# Mutating a minibinder against a GreA/GreB domain protein

The target was the transcription elongation factor GreA/GreB C-terminal domain-containing protein from Bdellovibrionota.

Target sequence: MDDHIILVTKKDLLRISHVLSFQGSDEFESLELELDRAKVLENDCVPADLVTMNSKFQFLNLQDDKEMTISLVYPSDSNFAEGKISVLAPLGSALLGLRVGQSINWMFPDGQTKTLKITRMLYQPEESEDWHL

Starting binder sequence: SEERERMLSPIYAMLRFIDDPLEEAEDDEELRRLLERARDFVVNKILPPVERNEFDSQFYFRAMVIIQMMRSSIEIAVRRYRRRR

The two are predicted to dock like this:
Amino acid sequence: MDDHIILVTKKDLLRISHVLSFQGSDEFESLELELDRAKVLENDCVPADLVTMNSKFQFLNLQDDKEMTISLVYPSDSNFAEGKISVLAPLGSALLGLRVGQSINWMFPDGQTKTLKITRMLYQPEESEDWHL
Amino acid sequence: SEERERMLSPIYAMLRFIDDPLEEAEDDEELRRLLERARDFVVNKILPPVERNEFDSQFYFRAMVIIQMMRSSIEIAVRRYRRRR
Repeated sequence: MDDHIILVTKKDLLRISHVLSFQGSDEFESLELELDRAKVLENDCVPADLVTMNSKFQFLNLQDDKEMTISLVYPSDSNFAEGKISVLAPLGSALLGLRVGQSINWMFPDGQTKTLKITRMLYQPEESEDWHL
Repeated sequence: SEERERMLSPIYAMLRFIDDPLEEAEDDEELRRLLERARDFVVNKILPPVERNEFDSQFYFRAMVIIQMMRSSIEIAVRRYRRRR
């Protein structure tokens, strides 16, 4: 079991928990466990480089130096063509609470494992004080 | 090429994954729209460059990410549909 502690805003924790309450009983056990262990941040203590809900960021595949830009969103805003990944998607769950410079190992549909590193935060609602998100 | 064949397998697996619930969910227009949009994207945007062997590593990486996003979206929507039956 992964013992890494992620950082999550209090707002995001409450909203994600609410969304999870409408899902099936055990489908998202890994995300729920991760949130139970998370360090909860107050609004004025959010690092500017933290992956939060509705943030837009770049990550790099370290094996071939290819980048992709995505936004981490709630399920109703999910859009694969626009790079908007749901927090309920396994990759979205794995990226939540990482900071620029942190990496995860991820197995892709072709069976290959890539190391994905967060390289740049392009938009974070908390830094921009976009309270409606 | 080896990369072409490596990509074709998850592409065809994705198409089968889309088509099964399309046959099942005749009575849910929202689910059907999601499935049809995903299918159209795979058939029109992902598959043609791969079949022609005309893609680079950037395309490969993006396609793998997109396929995972599609799978997750569809799994969530299908499970919701099945719970309502």

All structures and binding effects described here were computed, and would need confirming by experiment.

## Trial 1

Mutating binder glutamine 68 to histidine and isoleucine 76 to lysine was predicted to be strongly deleterious. On helix 3, Gln68 had hydrogen-bonded to target Trp106 and the Met107 backbone, whereas histidine only lay against Pro90 and Trp106. Lys76 traded a hydrophobic contact with target Leu88 for contact with Glu27, and the binder shifted. Either mutation could have been responsible, and the starting design remained the parent.

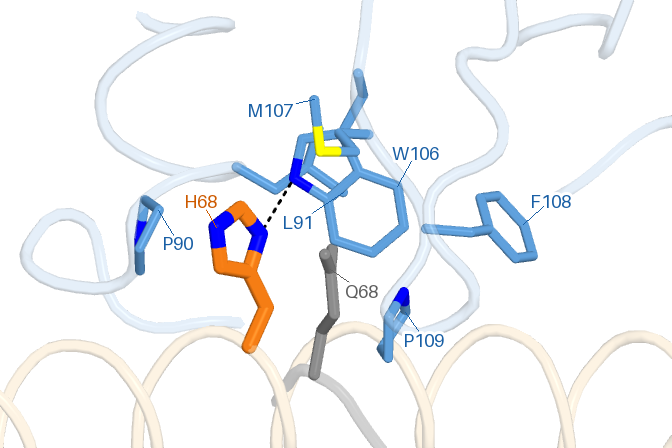
Binder glutamine 68 (gray) to histidine (orange), with target residues including Pro90, Trp106 and Met107 in blue. Dashes in these pictures mark polar contacts in a single prediction; the text counts only contacts that most of the models share.

## Trial 2

With phenylalanine 61 changed to methionine, the binder was predicted to bind more weakly. Its Phe61, on helix 3, had nestled among target Phe59, Asn61, Lys66, Glu67, Phe108 and Leu116. Methionine reached target Met68 but lost Phe108 and Leu116, suggesting that a flexible chain filled this pocket less well than a ring.

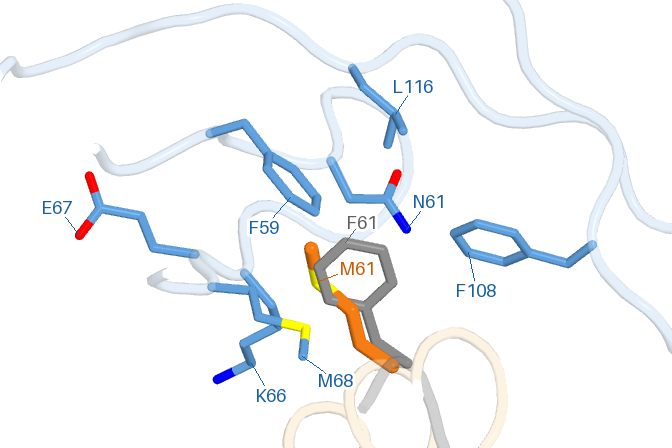
Phenylalanine 61 to methionine, with target Phe59, Met68, Phe108 and Leu116.

## Trial 3

The mutation of binder phenylalanine 61 to tryptophan was disfavored by the calculation. Tryptophan kept the pocket's hydrophobic contacts and hydrogen-bonded to the backbone of target Glu67, so the contacts offered no clear explanation. The larger ring may have fitted less comfortably.

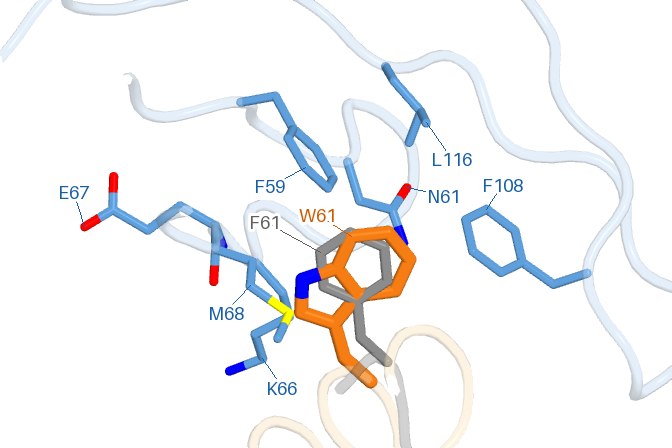
Phenylalanine 61 to tryptophan, with target Phe59, Glu67 and Phe108.

## Trial 4

Changing binder tyrosine 60 to arginine and phenylalanine 61 to serine made predicted affinity far lower. The variant could not be placed reliably on the target. The mutations removed both the tyrosine that hydrogen-bonded to target Asp110 and the ring that filled the neighboring pocket, and their effects could not be separated.

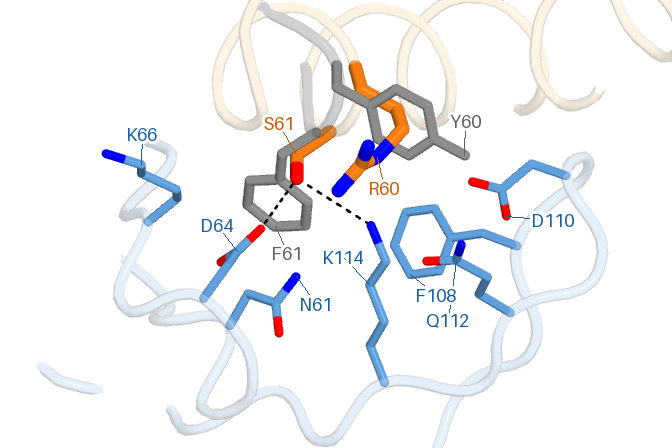
Tyrosine 60 to arginine and phenylalanine 61 to serine, with target Lys66, Phe108 and Asp110.

## Trial 5

A binder combining alanine 38 to glycine with phenylalanine 61 to methionine greatly underperformed the parent in silico. Position 38, on helix 2, lost its contact with target Phe80, and Met61 touched only target Phe59, Asn61 and Phe108. Because methionine alone had cost less, glycine probably added to the damage by removing a methyl group or loosening the helix.

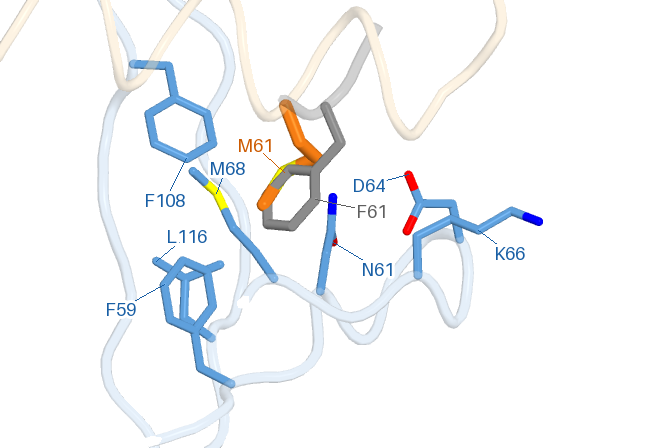
Phenylalanine 61 to methionine, with target Phe59, Asn61 and Phe108.

## Trial 6

Mutating binder arginine 37 to leucine was predicted to be neutral. Arginine had only grazed target Phe80, while leucine rested against its ring. The added hydrophobic contact brought no evident benefit, and the mutation was not kept.

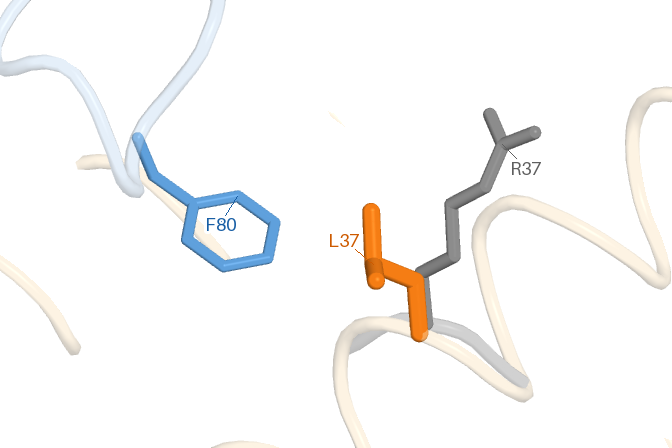
Arginine 37 to leucine, beside target Phe80.

## Trial 7

Predicted affinity was lower after binder arginine 62 was changed to tyrosine and arginine 79 to aspartate. Tyr62 preserved the contact with target Met68. Asp79, however, replaced a salt bridge to target Glu27 with a close approach of negative charges. Repulsion was a plausible cause, although neither mutation was tested alone.

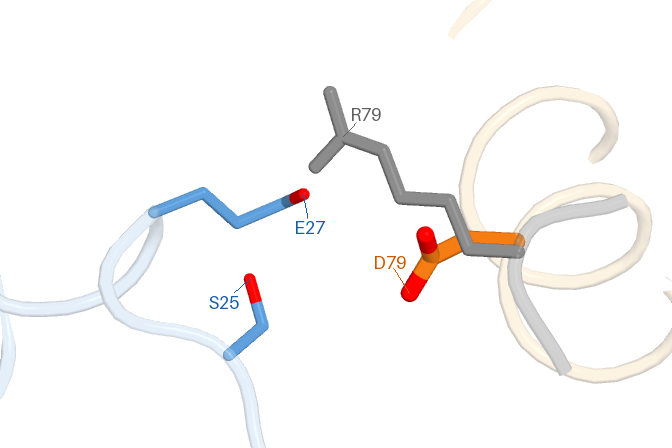
Arginine 79 to aspartate, with target Ser25 and Glu27.

## Trial 8

The binder mutations isoleucine 67 to arginine and arginine 83 to lysine were together strongly disfavored by the calculation. Position 67 lost its contact with target Pro109, and Arg6 and Pro10 on binder helix 1 lost their hold on the target's Pro109–Asp110 loop. Position 83 merely brushed the target before and after, making Arg67 the likelier cause.

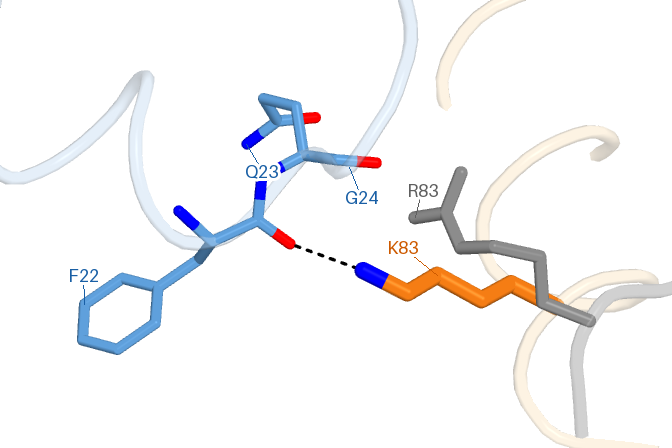
Arginine 83 to lysine, with target Phe22, Gln23 and Gly24.

## Trial 9

Mutating binder glutamine 68 to aspartate was predicted to be beneficial. Aspartate kept the hydrogen bond to target Trp106 and the contact with Pro109, but gave up packing against Trp106 and bonding to the Met107 backbone. A carboxylate may have been a better partner for the indole NH, although the contacts alone did not explain the gain. This variant became the parent.

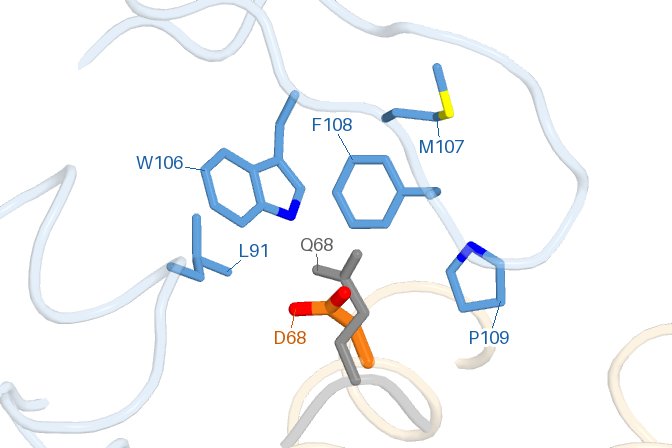
Glutamine 68 to aspartate, with target Trp106, Met107 and Pro109.

## Trial 10

With valine 65 changed to lysine and isoleucine 67 to valine, the binder was predicted to bind far more weakly. No dependable binding mode emerged. The parent's Val65 had sat among target Phe59, Met68 and Phe108, where burying a charge would probably be costly. Shortening the side chain next to target Pro109 may also have contributed.

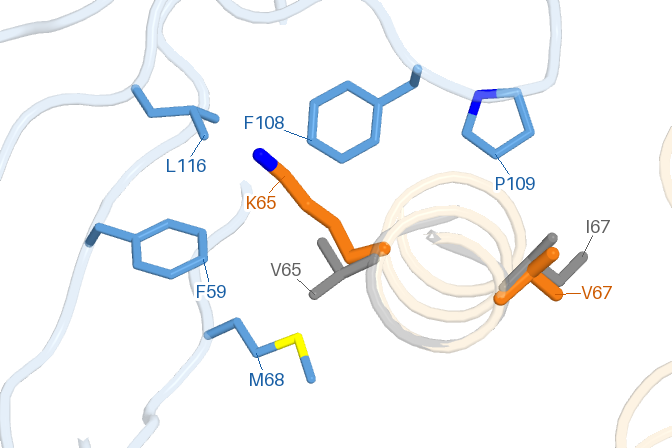
Valine 65 to lysine and isoleucine 67 to valine, laid onto the parent's pose, with target Phe59, Met68, Phe108 and Pro109.

## Trial 11

The mutation of binder isoleucine 76 to tyrosine was predicted to be deleterious. Tyrosine retained the contact with target Leu88 and also reached Pro75. Among the changes elsewhere, binder Val65 lost target Phe59 and Phe108, and binder Phe41 lost target Ala81. In this parent, the local gain may have come at the expense of central packing.

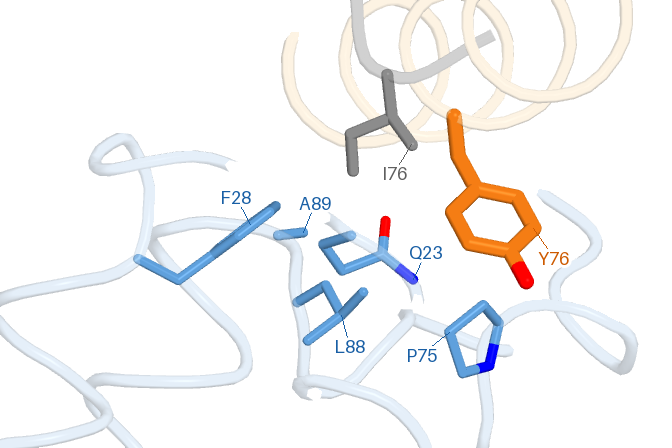
Isoleucine 76 to tyrosine, with target Gln23, Pro75 and Leu88.

## Trial 12

Changing binder isoleucine 67 to valine and aspartate 68 to phenylalanine lowered predicted affinity sharply. The binder's position on the target became uncertain. Phenylalanine could not have accepted the hydrogen bond from target Trp106 and may have been too bulky. However, Val67 was also present in trial 10, so its role could not be excluded.

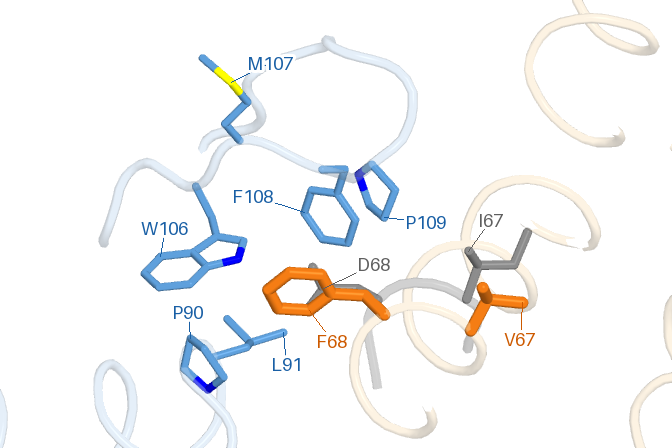
Isoleucine 67 to valine and aspartate 68 to phenylalanine, with target Trp106, Phe108 and Pro109.

## Trial 13

A binder carrying serine 73 to glutamine and isoleucine 76 to tyrosine outperformed the parent in silico. The parent's Ser73 had scarcely reached target Ser78, whereas the longer glutamine lay against it and hydrogen-bonded to the backbone of Ser78 and Phe80. Tyr76 again met target Pro75 and Leu88. Since tyrosine alone had been disfavored, the comparison pointed to Gln73, which perhaps anchored this end of the helix. Both mutations were carried forward.

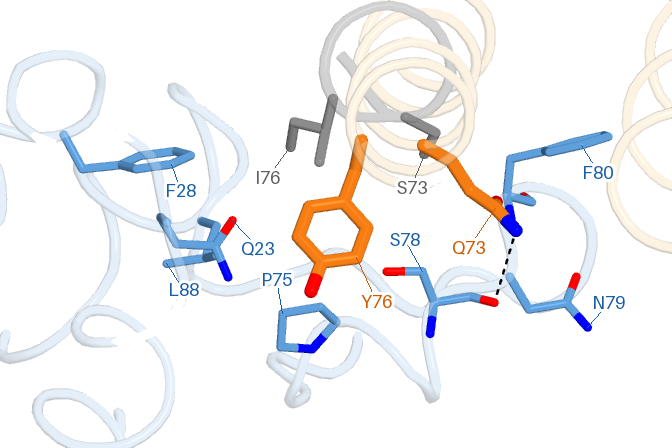
Serine 73 to glutamine and isoleucine 76 to tyrosine, with target Pro75, Ser78, Phe80 and Leu88.

## Trial 14

Mutating binder glutamine 58 to asparagine gave a lower predicted affinity. The side chain still touched target Lys66 but lost its hydrogen bond to the Glu67 backbone. Shorter by a methylene group, it probably could not reach that strand's main chain.

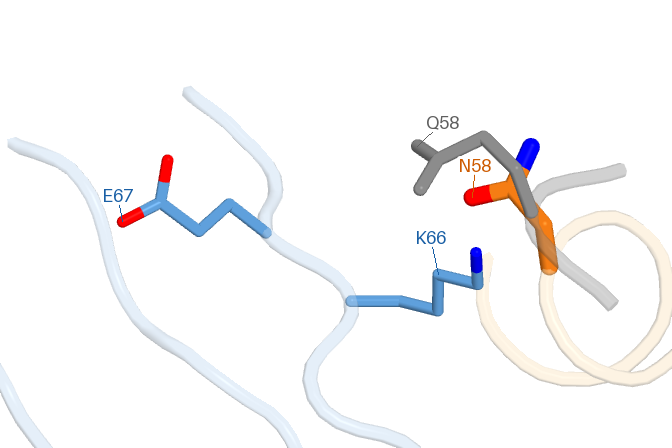
Glutamine 58 to asparagine, with target Lys66 and Glu67.

## Trial 15

Together, binder serine 72 to proline and glutamine 73 to arginine were predicted to be deleterious. Pro72 still touched target Ala89 and Arg73 still touched target Ser78, but the backbone hydrogen bonds from position 73 disappeared, and binder Tyr76 lost target Leu88. The missing bonds, distortion of the helix by proline, or both could have accounted for the result.

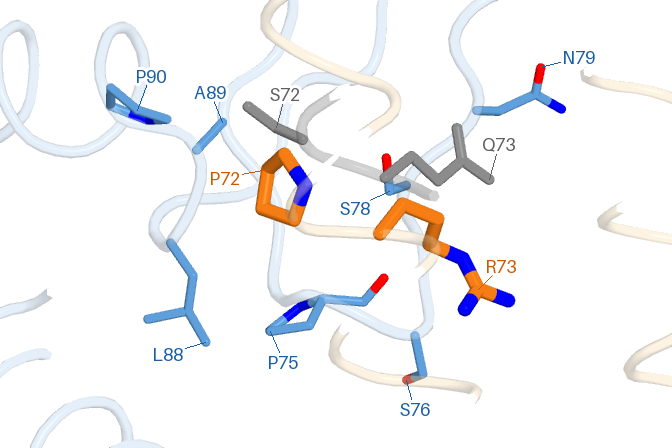
Serine 72 to proline and glutamine 73 to arginine, with target Ser78, Leu88 and Ala89.

## Trial 16

Changing binder phenylalanine 59 to histidine left predicted affinity essentially unchanged. Neither side chain made a lasting contact with the target, and the rearrangements elsewhere had no apparent net effect. The parent was retained.

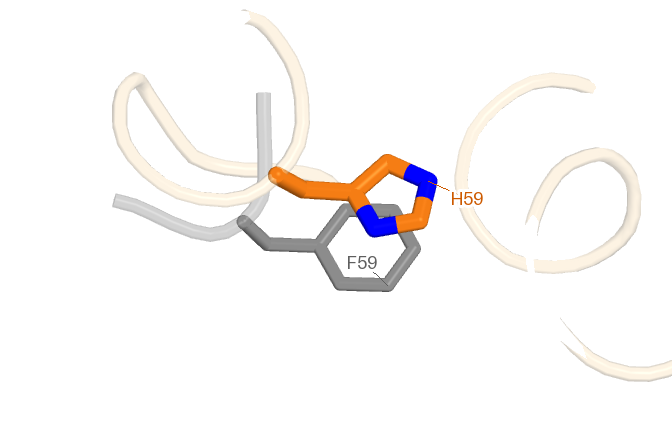
Phenylalanine 59 to histidine, with no target residue near enough to be drawn.

## Trial 17

With arginine 37 changed to lysine and methionine 64 to leucine, the binder was predicted to bind more tightly. Where arginine had only skimmed target Phe80, Lys37 lay against it and hydrogen-bonded to Asn79. Leu64 kept methionine's contacts with target Phe108, Pro109 and Asp110. Packing alone at position 37 had been neutral in trial 6, so the hydrogen bond may have mattered, but the less flexible Leu64 could also have helped. Both mutations were kept.

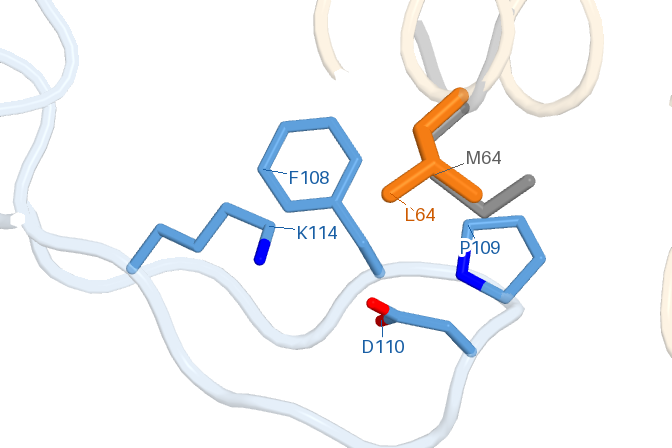
Methionine 64 to leucine, with target Phe108, Pro109 and Asp110.

## The final design and what the predictions favored

The best design came from trial 17 and far outperformed the starting binder in silico. It carried Lys37, Leu64, Asp68, Gln73 and Tyr76, and its interface was modelled with confidence. In that final model, Tyr76 also hydrogen-bonded to target Gln23. Asp68 touched target Pro109 but lacked the bond to Trp106, leaving the reason for its benefit uncertain.

Final binder sequence: SEERERMLSPIYAMLRFIDDPLEEAEDDEELRRLLEKARDFVVNKILPPVERNEFDSQFYFRALVIIDMMRSQIEYAVRRYRRRR

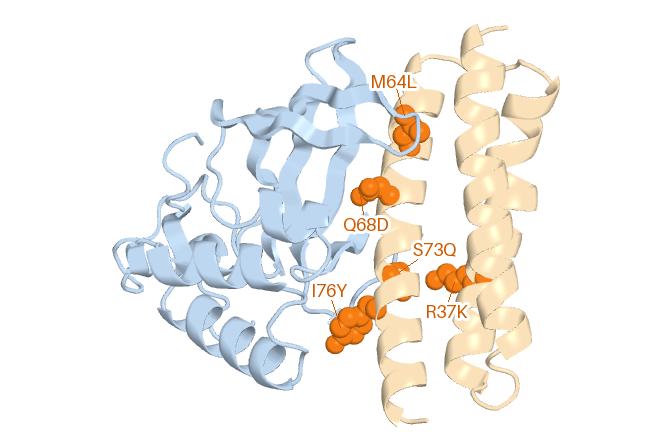
The final complex, with the target in pale blue, the binder in pale orange and side chains that differ from the start as orange spheres.

The predictions favored a hydrophobic center on binder helix 3. Phenylalanine at position 61 suited the pocket formed by target Phe59, Phe108 and Leu116 better than methionine or tryptophan. Beside it, binder Leu64, Val65 and Ile67 supplied aliphatic side chains around target Phe108 and Pro109. Binder Ala38, Phe41, Met69 and Met70 surrounded target Phe80, although only Ala38 was varied.

Around this center, the predictions favored polar side chains of suitable reach and charge: glutamines at binder positions 58 and 73 to bond with the target backbone, and aspartate at 68. The best design also presented Lys37 to target Asn79 and Arg79 to target Glu27. Its Tyr76 was favored only alongside Gln73.

The calculations argued against shortening binder Gln58 or replacing Phe61. Less certainly, because these mutations came in pairs, they also argued against positive charges at 65 or 67, rings at 68, a negative charge at 79, and glycine or proline within the contacting helices.